Designing a minibinder against a bacterial methylated-DNA–protein-cysteine S-methyltransferase

How does a small protein grip a helix whose greasy side chains lie among charged ones? That is the problem at the C-terminal end of this DNA repair protein, bacterial methylated-DNA–protein-cysteine S-methyltransferase. Covering nonpolar surface is generally favorable, but shutting a charge away from water without a partner is costly.

The target: MKALPPRKAAAHAPMRVAVGQSSLGAMLVAMTDRGLAAVMLDDDAPSLRQGASRLVPDARLVQGDVEMNRCLDAVRTCIDAPWQPFGLPLDPHGTAFQQQVWQALQAIPYGTTMSYAGLAAHIGRPAAARAVAGACGANPLAVVIPCHRVIGRDGSLSGYRWGVQRKQRLLEMEQVARLERDSAT

The starting binder: ISEELRRMIRAFKRAIRRGAPPEVYERHYEEIKRRLERDKKITESLKDLILAFAERKMRRALAQ

The predicted pose of the binder on its target:
Amino acid sequence: MKALPPRKAAAHAPMRVAVGQSSLGAMLVAMTDRGLAAVMLDDDAPSLRQGASRLVPDARLVQGDVEMNRCLDAVRTCIDAPWQPFGLPLDPHGTAFQQQVWQALQAIPYGTTMSYAGLAAHIGRPAAARAVAGACGANPLAVVIPCHRVIGRDGSLSGYRWGVQRKQRLLEMEQVARLERDSAT
Amino acid sequence: ISEELRRMIRAFKRAIRRGAPPEVYERHYEEIKRRLERDKKITESLKDLILAFAERKMRRALAQ
């Protein structure tokens, strides 16, 4: 018989965390019993762990876990092979507005971009471009929720929580993936 | 990426898909490389990624 969870634990379920490498640097994934709750990127593991303590305070680090390794591999596939569907359930926590923005982001195809104003109009809030940009910056699932595909109307990258250079690289990788996958017909 | 470059990449992919001899698709590769060397609009990082893609594709074709 398992013990009843503390009452406070219902507000943020215990997370399992794993750290690995990706073509974009060190990567951390966090899973709840509902799904993938965080994806973070950084240059190295110490920087990544420092950022994680702020985002996932109750995280339980695991190593050698088959499910967590599968999760790391799924995110690597999302980075390196964006034409493949992502098959893990998502559990991003946020306000109703953030959830609306994050859901709209998931419809942006790899190798394409949308402006912040365009995304605001798409969700029926054409005057909310600044608020949309804020929600993009609050995205807890780097790459998997593709906020990197939203750029300024002038083509400027405008920023990226995981580094503007990483955003540039990811967009370039997606352009090449599109070139690789597009039919020659 | 310019429409000219897209067309050159398509021709390269088509040559490999049709089973052209290595000297044919290697010629396409060299044309792409030369075009990238003079391109001033795309980053060196993107040029490197395009060439890496093309080199992987040729390597796979030669292994057949």

The site spans the target's helix from Gln168 to Arg181 and the tail beyond it. The binder meets it mainly with its first and third helices. Each step edits the template, meaning the best design so far. All structures here are computed, and every effect on binding is an estimate that no experiment has tested.

1. Gain, loss or no change from Leu46Lys? Essentially no change is predicted, so the template stays. Leu46, on the binder's third helix, rests against the target's Glu172. Lysine keeps that contact, reaches Val176 and hydrogen-bonds to Gln175. On the binder's first helix, however, Ile9 and Arg14 lose contacts, which may offset the additions.

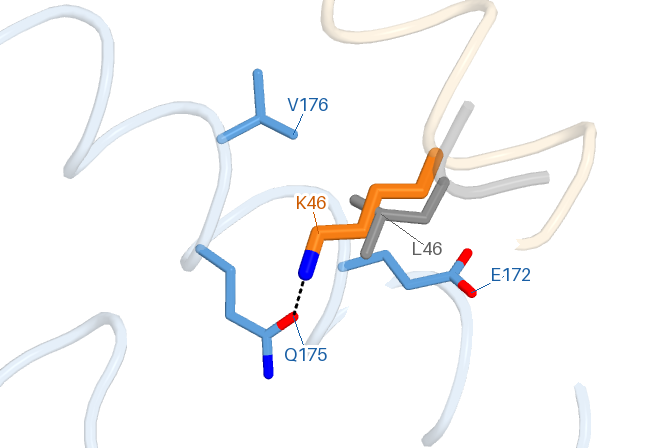
Leu46Lys beside the target's Glu172, Gln175 and Val176, with the old side chain gray, the new one orange and target residues blue. The close-ups each come from a single predicted structure, whose polar contacts are dashed; only those that persist from model to model count as bonds in the text.

2. Would the Leu49Asn variant bind less well than the template? Yes, far less well in the model. Leu49, also on the third helix, lies against the target's Arg169, Glu172 and Met173. The shorter, polar asparagine only grazes Glu172 and Val176, and the binder's Phe53 loses Val176. Leucine's nonpolar bulk seems to matter here.

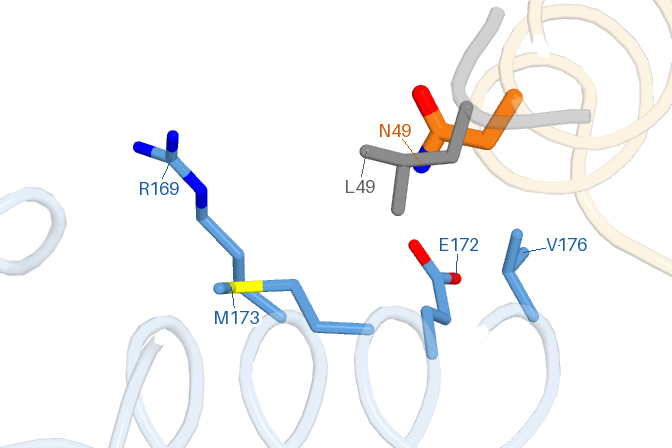
Leu49Asn with the target's Arg169, Glu172, Met173 and Val176.

3. If the template acquires Phe53Met, which way does predicted binding move? Upward, and the edit is carried forward. Methionine covers the target's Val176 and Glu180 as the ring did, while Leu49, one turn away, now reaches Val176 too. A flexible nonpolar chain may let the helices settle together more comfortably.

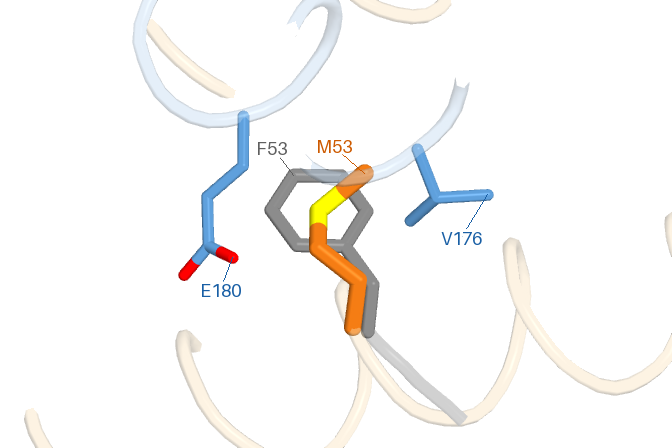
Phe53Met with the target's Val176 and Glu180.

4. Is binding better after Ser45Ala, or not? It is predicted to be worse. Ser45, early in the third helix, hydrogen-bonds to the target's Arg169 and Glu172. Alanine has no hydroxyl and merely brushes Glu172, so the lost bonds are the likely cost.

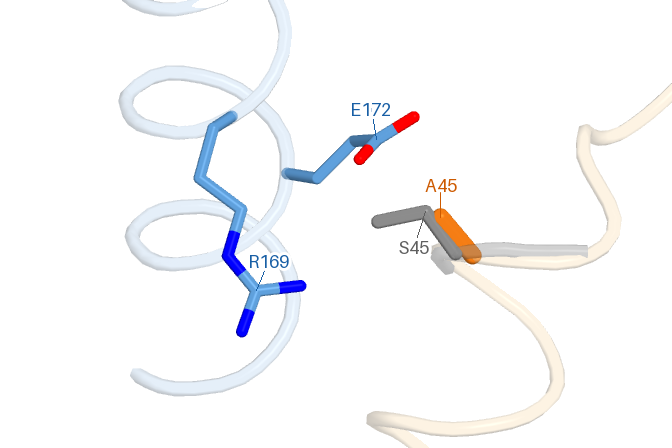
Ser45Ala with the target's Arg169 and Glu172.

5. Does Leu49Trp bring a gain, a loss or no change? A large predicted loss. Leucine fits against the target's Arg169, Glu172, Met173 and Val176, whereas the tryptophan variant cannot be placed reliably on the target. The ring may be too big, though there are no dependable contacts to confirm this.

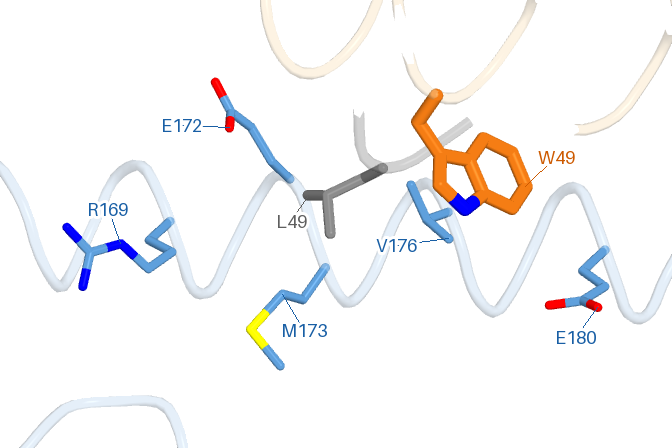
Leu49Trp with the target's Arg169, Glu172, Met173, Val176 and Glu180.

6. Would Met53Asn weaken binding? Yes, greatly, by the prediction. Methionine lies over the target's Val176 and Glu180, but with asparagine the model finds no convincing bound arrangement. A short amide is presumably a poor cover for valine.

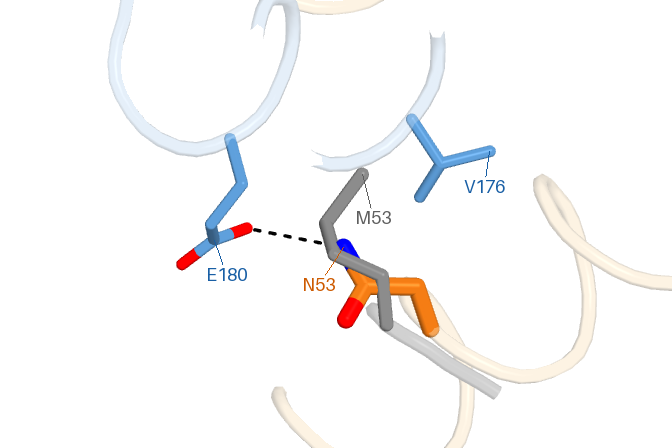
Met53Asn with the target's Val176 and Glu180.

7. Suppose the template takes Ile9Trp: where does binding go? Most likely sharply down. Ile9, on the first helix, touches the target's Leu179. Tryptophan keeps that contact and hydrogen-bonds to Glu180, with which the binder's Lys57 also forms a salt bridge. But Lys13 loses its bond to the Leu179 backbone, Ser45 loses Arg169, and Leu49 loses Met173. The bulky ring appears to shift the whole interface.

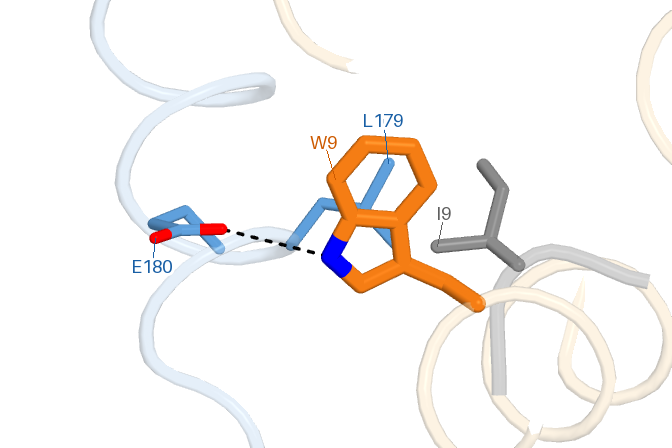
Ile9Trp with the target's Leu179 and Glu180.

8. Is binding better after Lys57Leu? Better, yes, in the model, and this becomes the template. Both residues only skim the target's Glu180 from the third helix, but the binder's Met53 now reaches Leu179. The benefit may be indirect, with leucine steadying the helix or its neighbors.

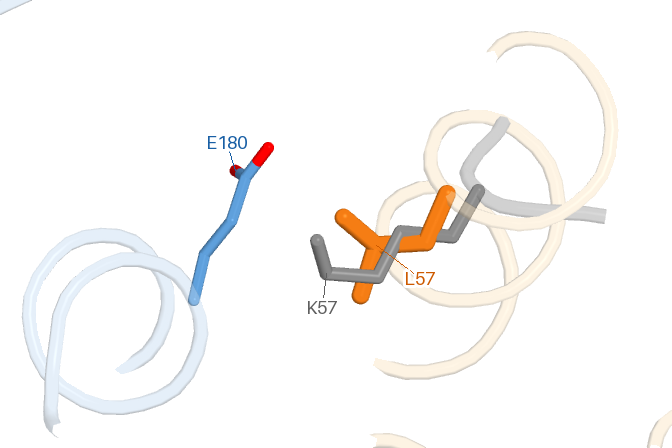
Lys57Leu with the target's Glu180.

9. Gain, loss or no change from Met53Tyr? A large loss is predicted. Tyrosine keeps the target's Val176 and Glu180 but gives up Leu179, and new first-helix contacts, including a salt bridge from Arg10 to the target's Asp182, do not compensate. Phenylalanine also lacked the Leu179 contact, so the added hydroxyl may be part of the trouble.

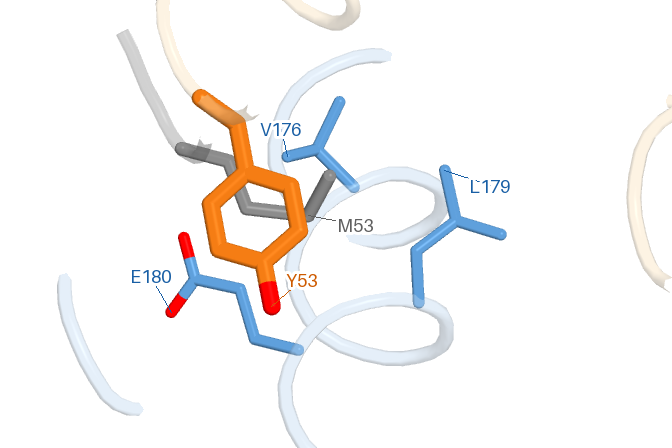
Met53Tyr with the target's Val176, Leu179 and Glu180.

10. Would the Leu57Asp variant bind less well? Yes, much less well, as modeled. Leucine's light touch on the target's Glu180 disappears, and the binder's Lys13 trades its backbone hydrogen bonds for contact with the target's Ser183. Aspartate may be repelled by Glu180, and it also supports a helix poorly.

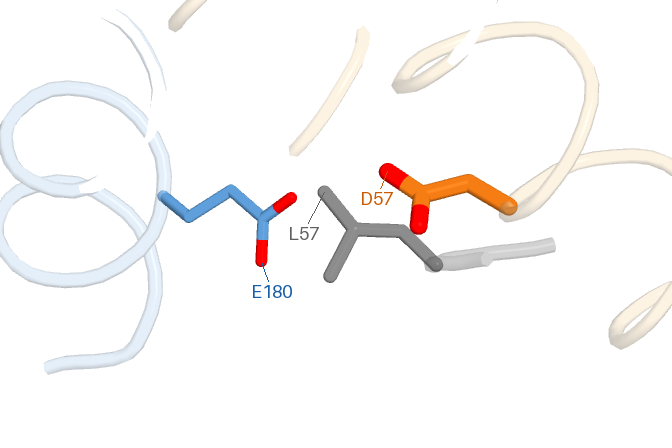
Leu57Asp with the target's Glu180.

11. If the template acquires Lys13Pro, which way does binding move? Steeply downward, the model suggests. From the first helix, Lys13 hydrogen-bonds to the backbone of the target's Leu179, Glu180 and Asp182, where the helix ends and carbonyl oxygens are available. Proline offers no donor and just leans on Ser183. It may also distort the binder's helix.

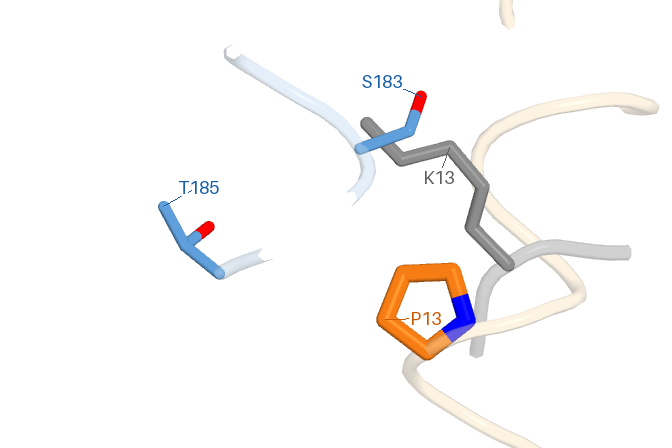
Lys13Pro with the target's Ser183 and Thr185, the old binder laid onto the new pose.

12. Is binding better after Leu46Ile, or not? No, the prediction is worse. Both isomers touch the target's Glu172. The binder's Ile50 gains Val176 and Leu179, while Met53 loses Leu179. Since unbranched lysine is tolerated here, branching next to the backbone may be what disturbs the fit.

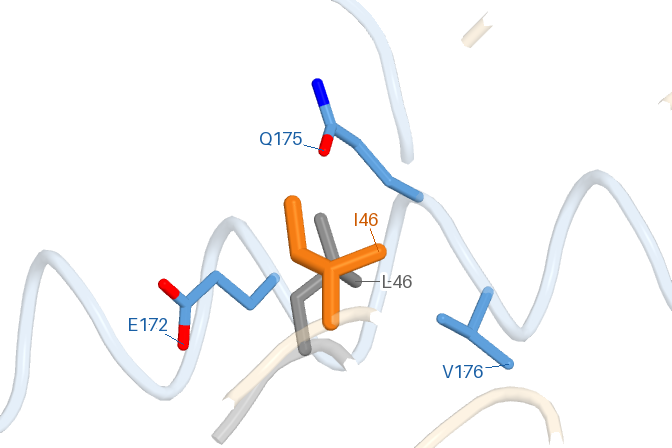
Leu46Ile with the target's Glu172, Gln175 and Val176.

13. Gain, loss or no change from Arg10Lys? No real change is predicted, and the template keeps arginine. Either side chain, on the first helix, makes only glancing contact with the target's Ala184 and Thr185. Swapping one positive residue for another at this fringe seems to matter little.

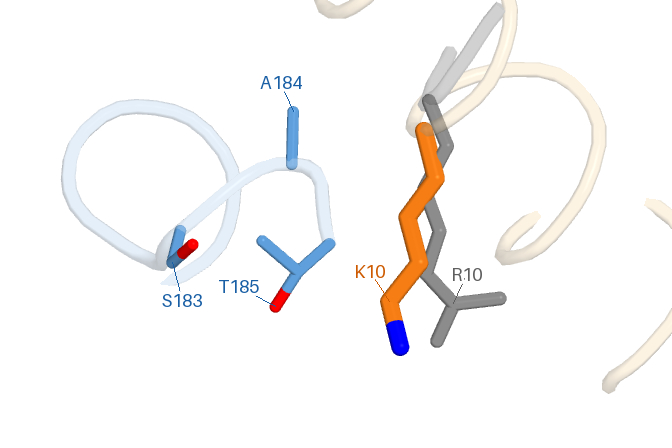
Arg10Lys with the target's Ser183, Ala184 and Thr185.

14. Would Leu49Glu bind less well than the template? Yes, far less well, by the prediction. Glutamate forms a salt bridge with the target's Arg169, but it gives up leucine's nonpolar contacts and brings its negative charge near the target's Glu172. Ser45 also loses Arg169, and Met53 loses Leu179. The ion pair apparently cannot cover these costs.

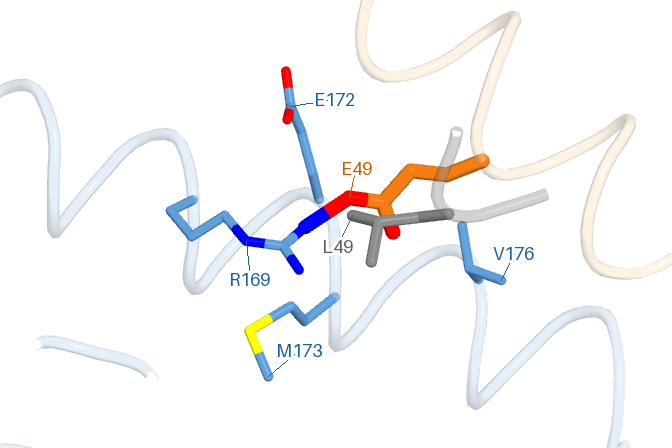
Leu49Glu with the target's Arg169, Glu172, Met173 and Val176.

15. And with Leu49Gln, where does binding go? Most likely down. Glutamine lies against the target's Arg169 and hydrogen-bonds to Glu172, but leucine's contacts with Met173 and Val176 vanish, as does Ser45's bond to Arg169. The loss is milder than with glutamate or asparagine, perhaps because glutamine avoids the charge repulsion while keeping some reach.

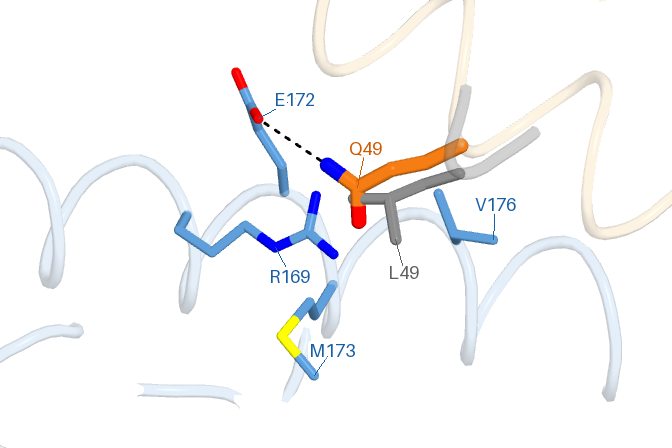
Leu49Gln with the target's Arg169, Glu172, Met173 and Val176.

The best design is the template from step 8, carrying Phe53Met and Lys57Leu. It is predicted to bind far better than the start, with a confidently modeled interface.

Its sequence: ISEELRRMIRAFKRAIRRGAPPEVYERHYEEIKRRLERDKKITESLKDLILAMAERLMRRALAQ

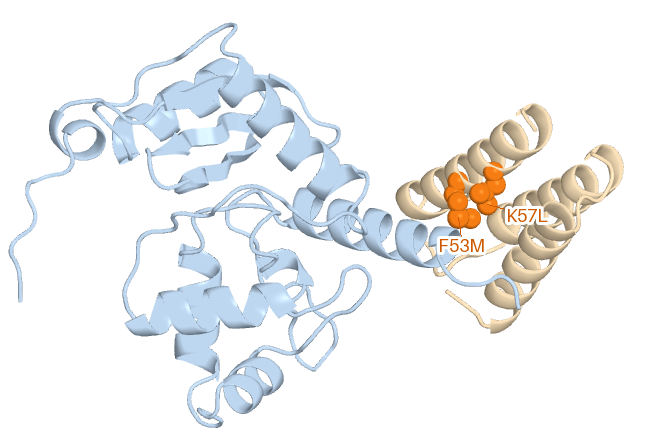
The whole final complex, with the target pale blue, the binder pale orange and the side chains changed from the start as orange spheres.

So what does this target want? The predictions favor a nonpolar center of moderate size: the binder's Leu49 against the target's Arg169, Glu172, Met173 and Val176, and a flexible Met53 across Val176, Leu179 and Glu180. Leucine suits binder position 57, while position 46 accepts leucine or lysine.

Around that center, they favor hydrogen-bond donors: the binder's Ser45 for Arg169 and Glu172, and Lys13 for the backbone at the end of the target's helix. The final model also pairs the binder's Thr43 with Glu172, and its Arg56 and Arg60 with Glu180, though no step tests these.

In the binder, the predictions argue against polar residues at 49 and 53, tryptophan at 9 or 49, alanine at 45, isoleucine at 46, aspartate at 57 and proline at 13. In these models, a new hydrogen bond or salt bridge does not make up for disturbing the existing fit.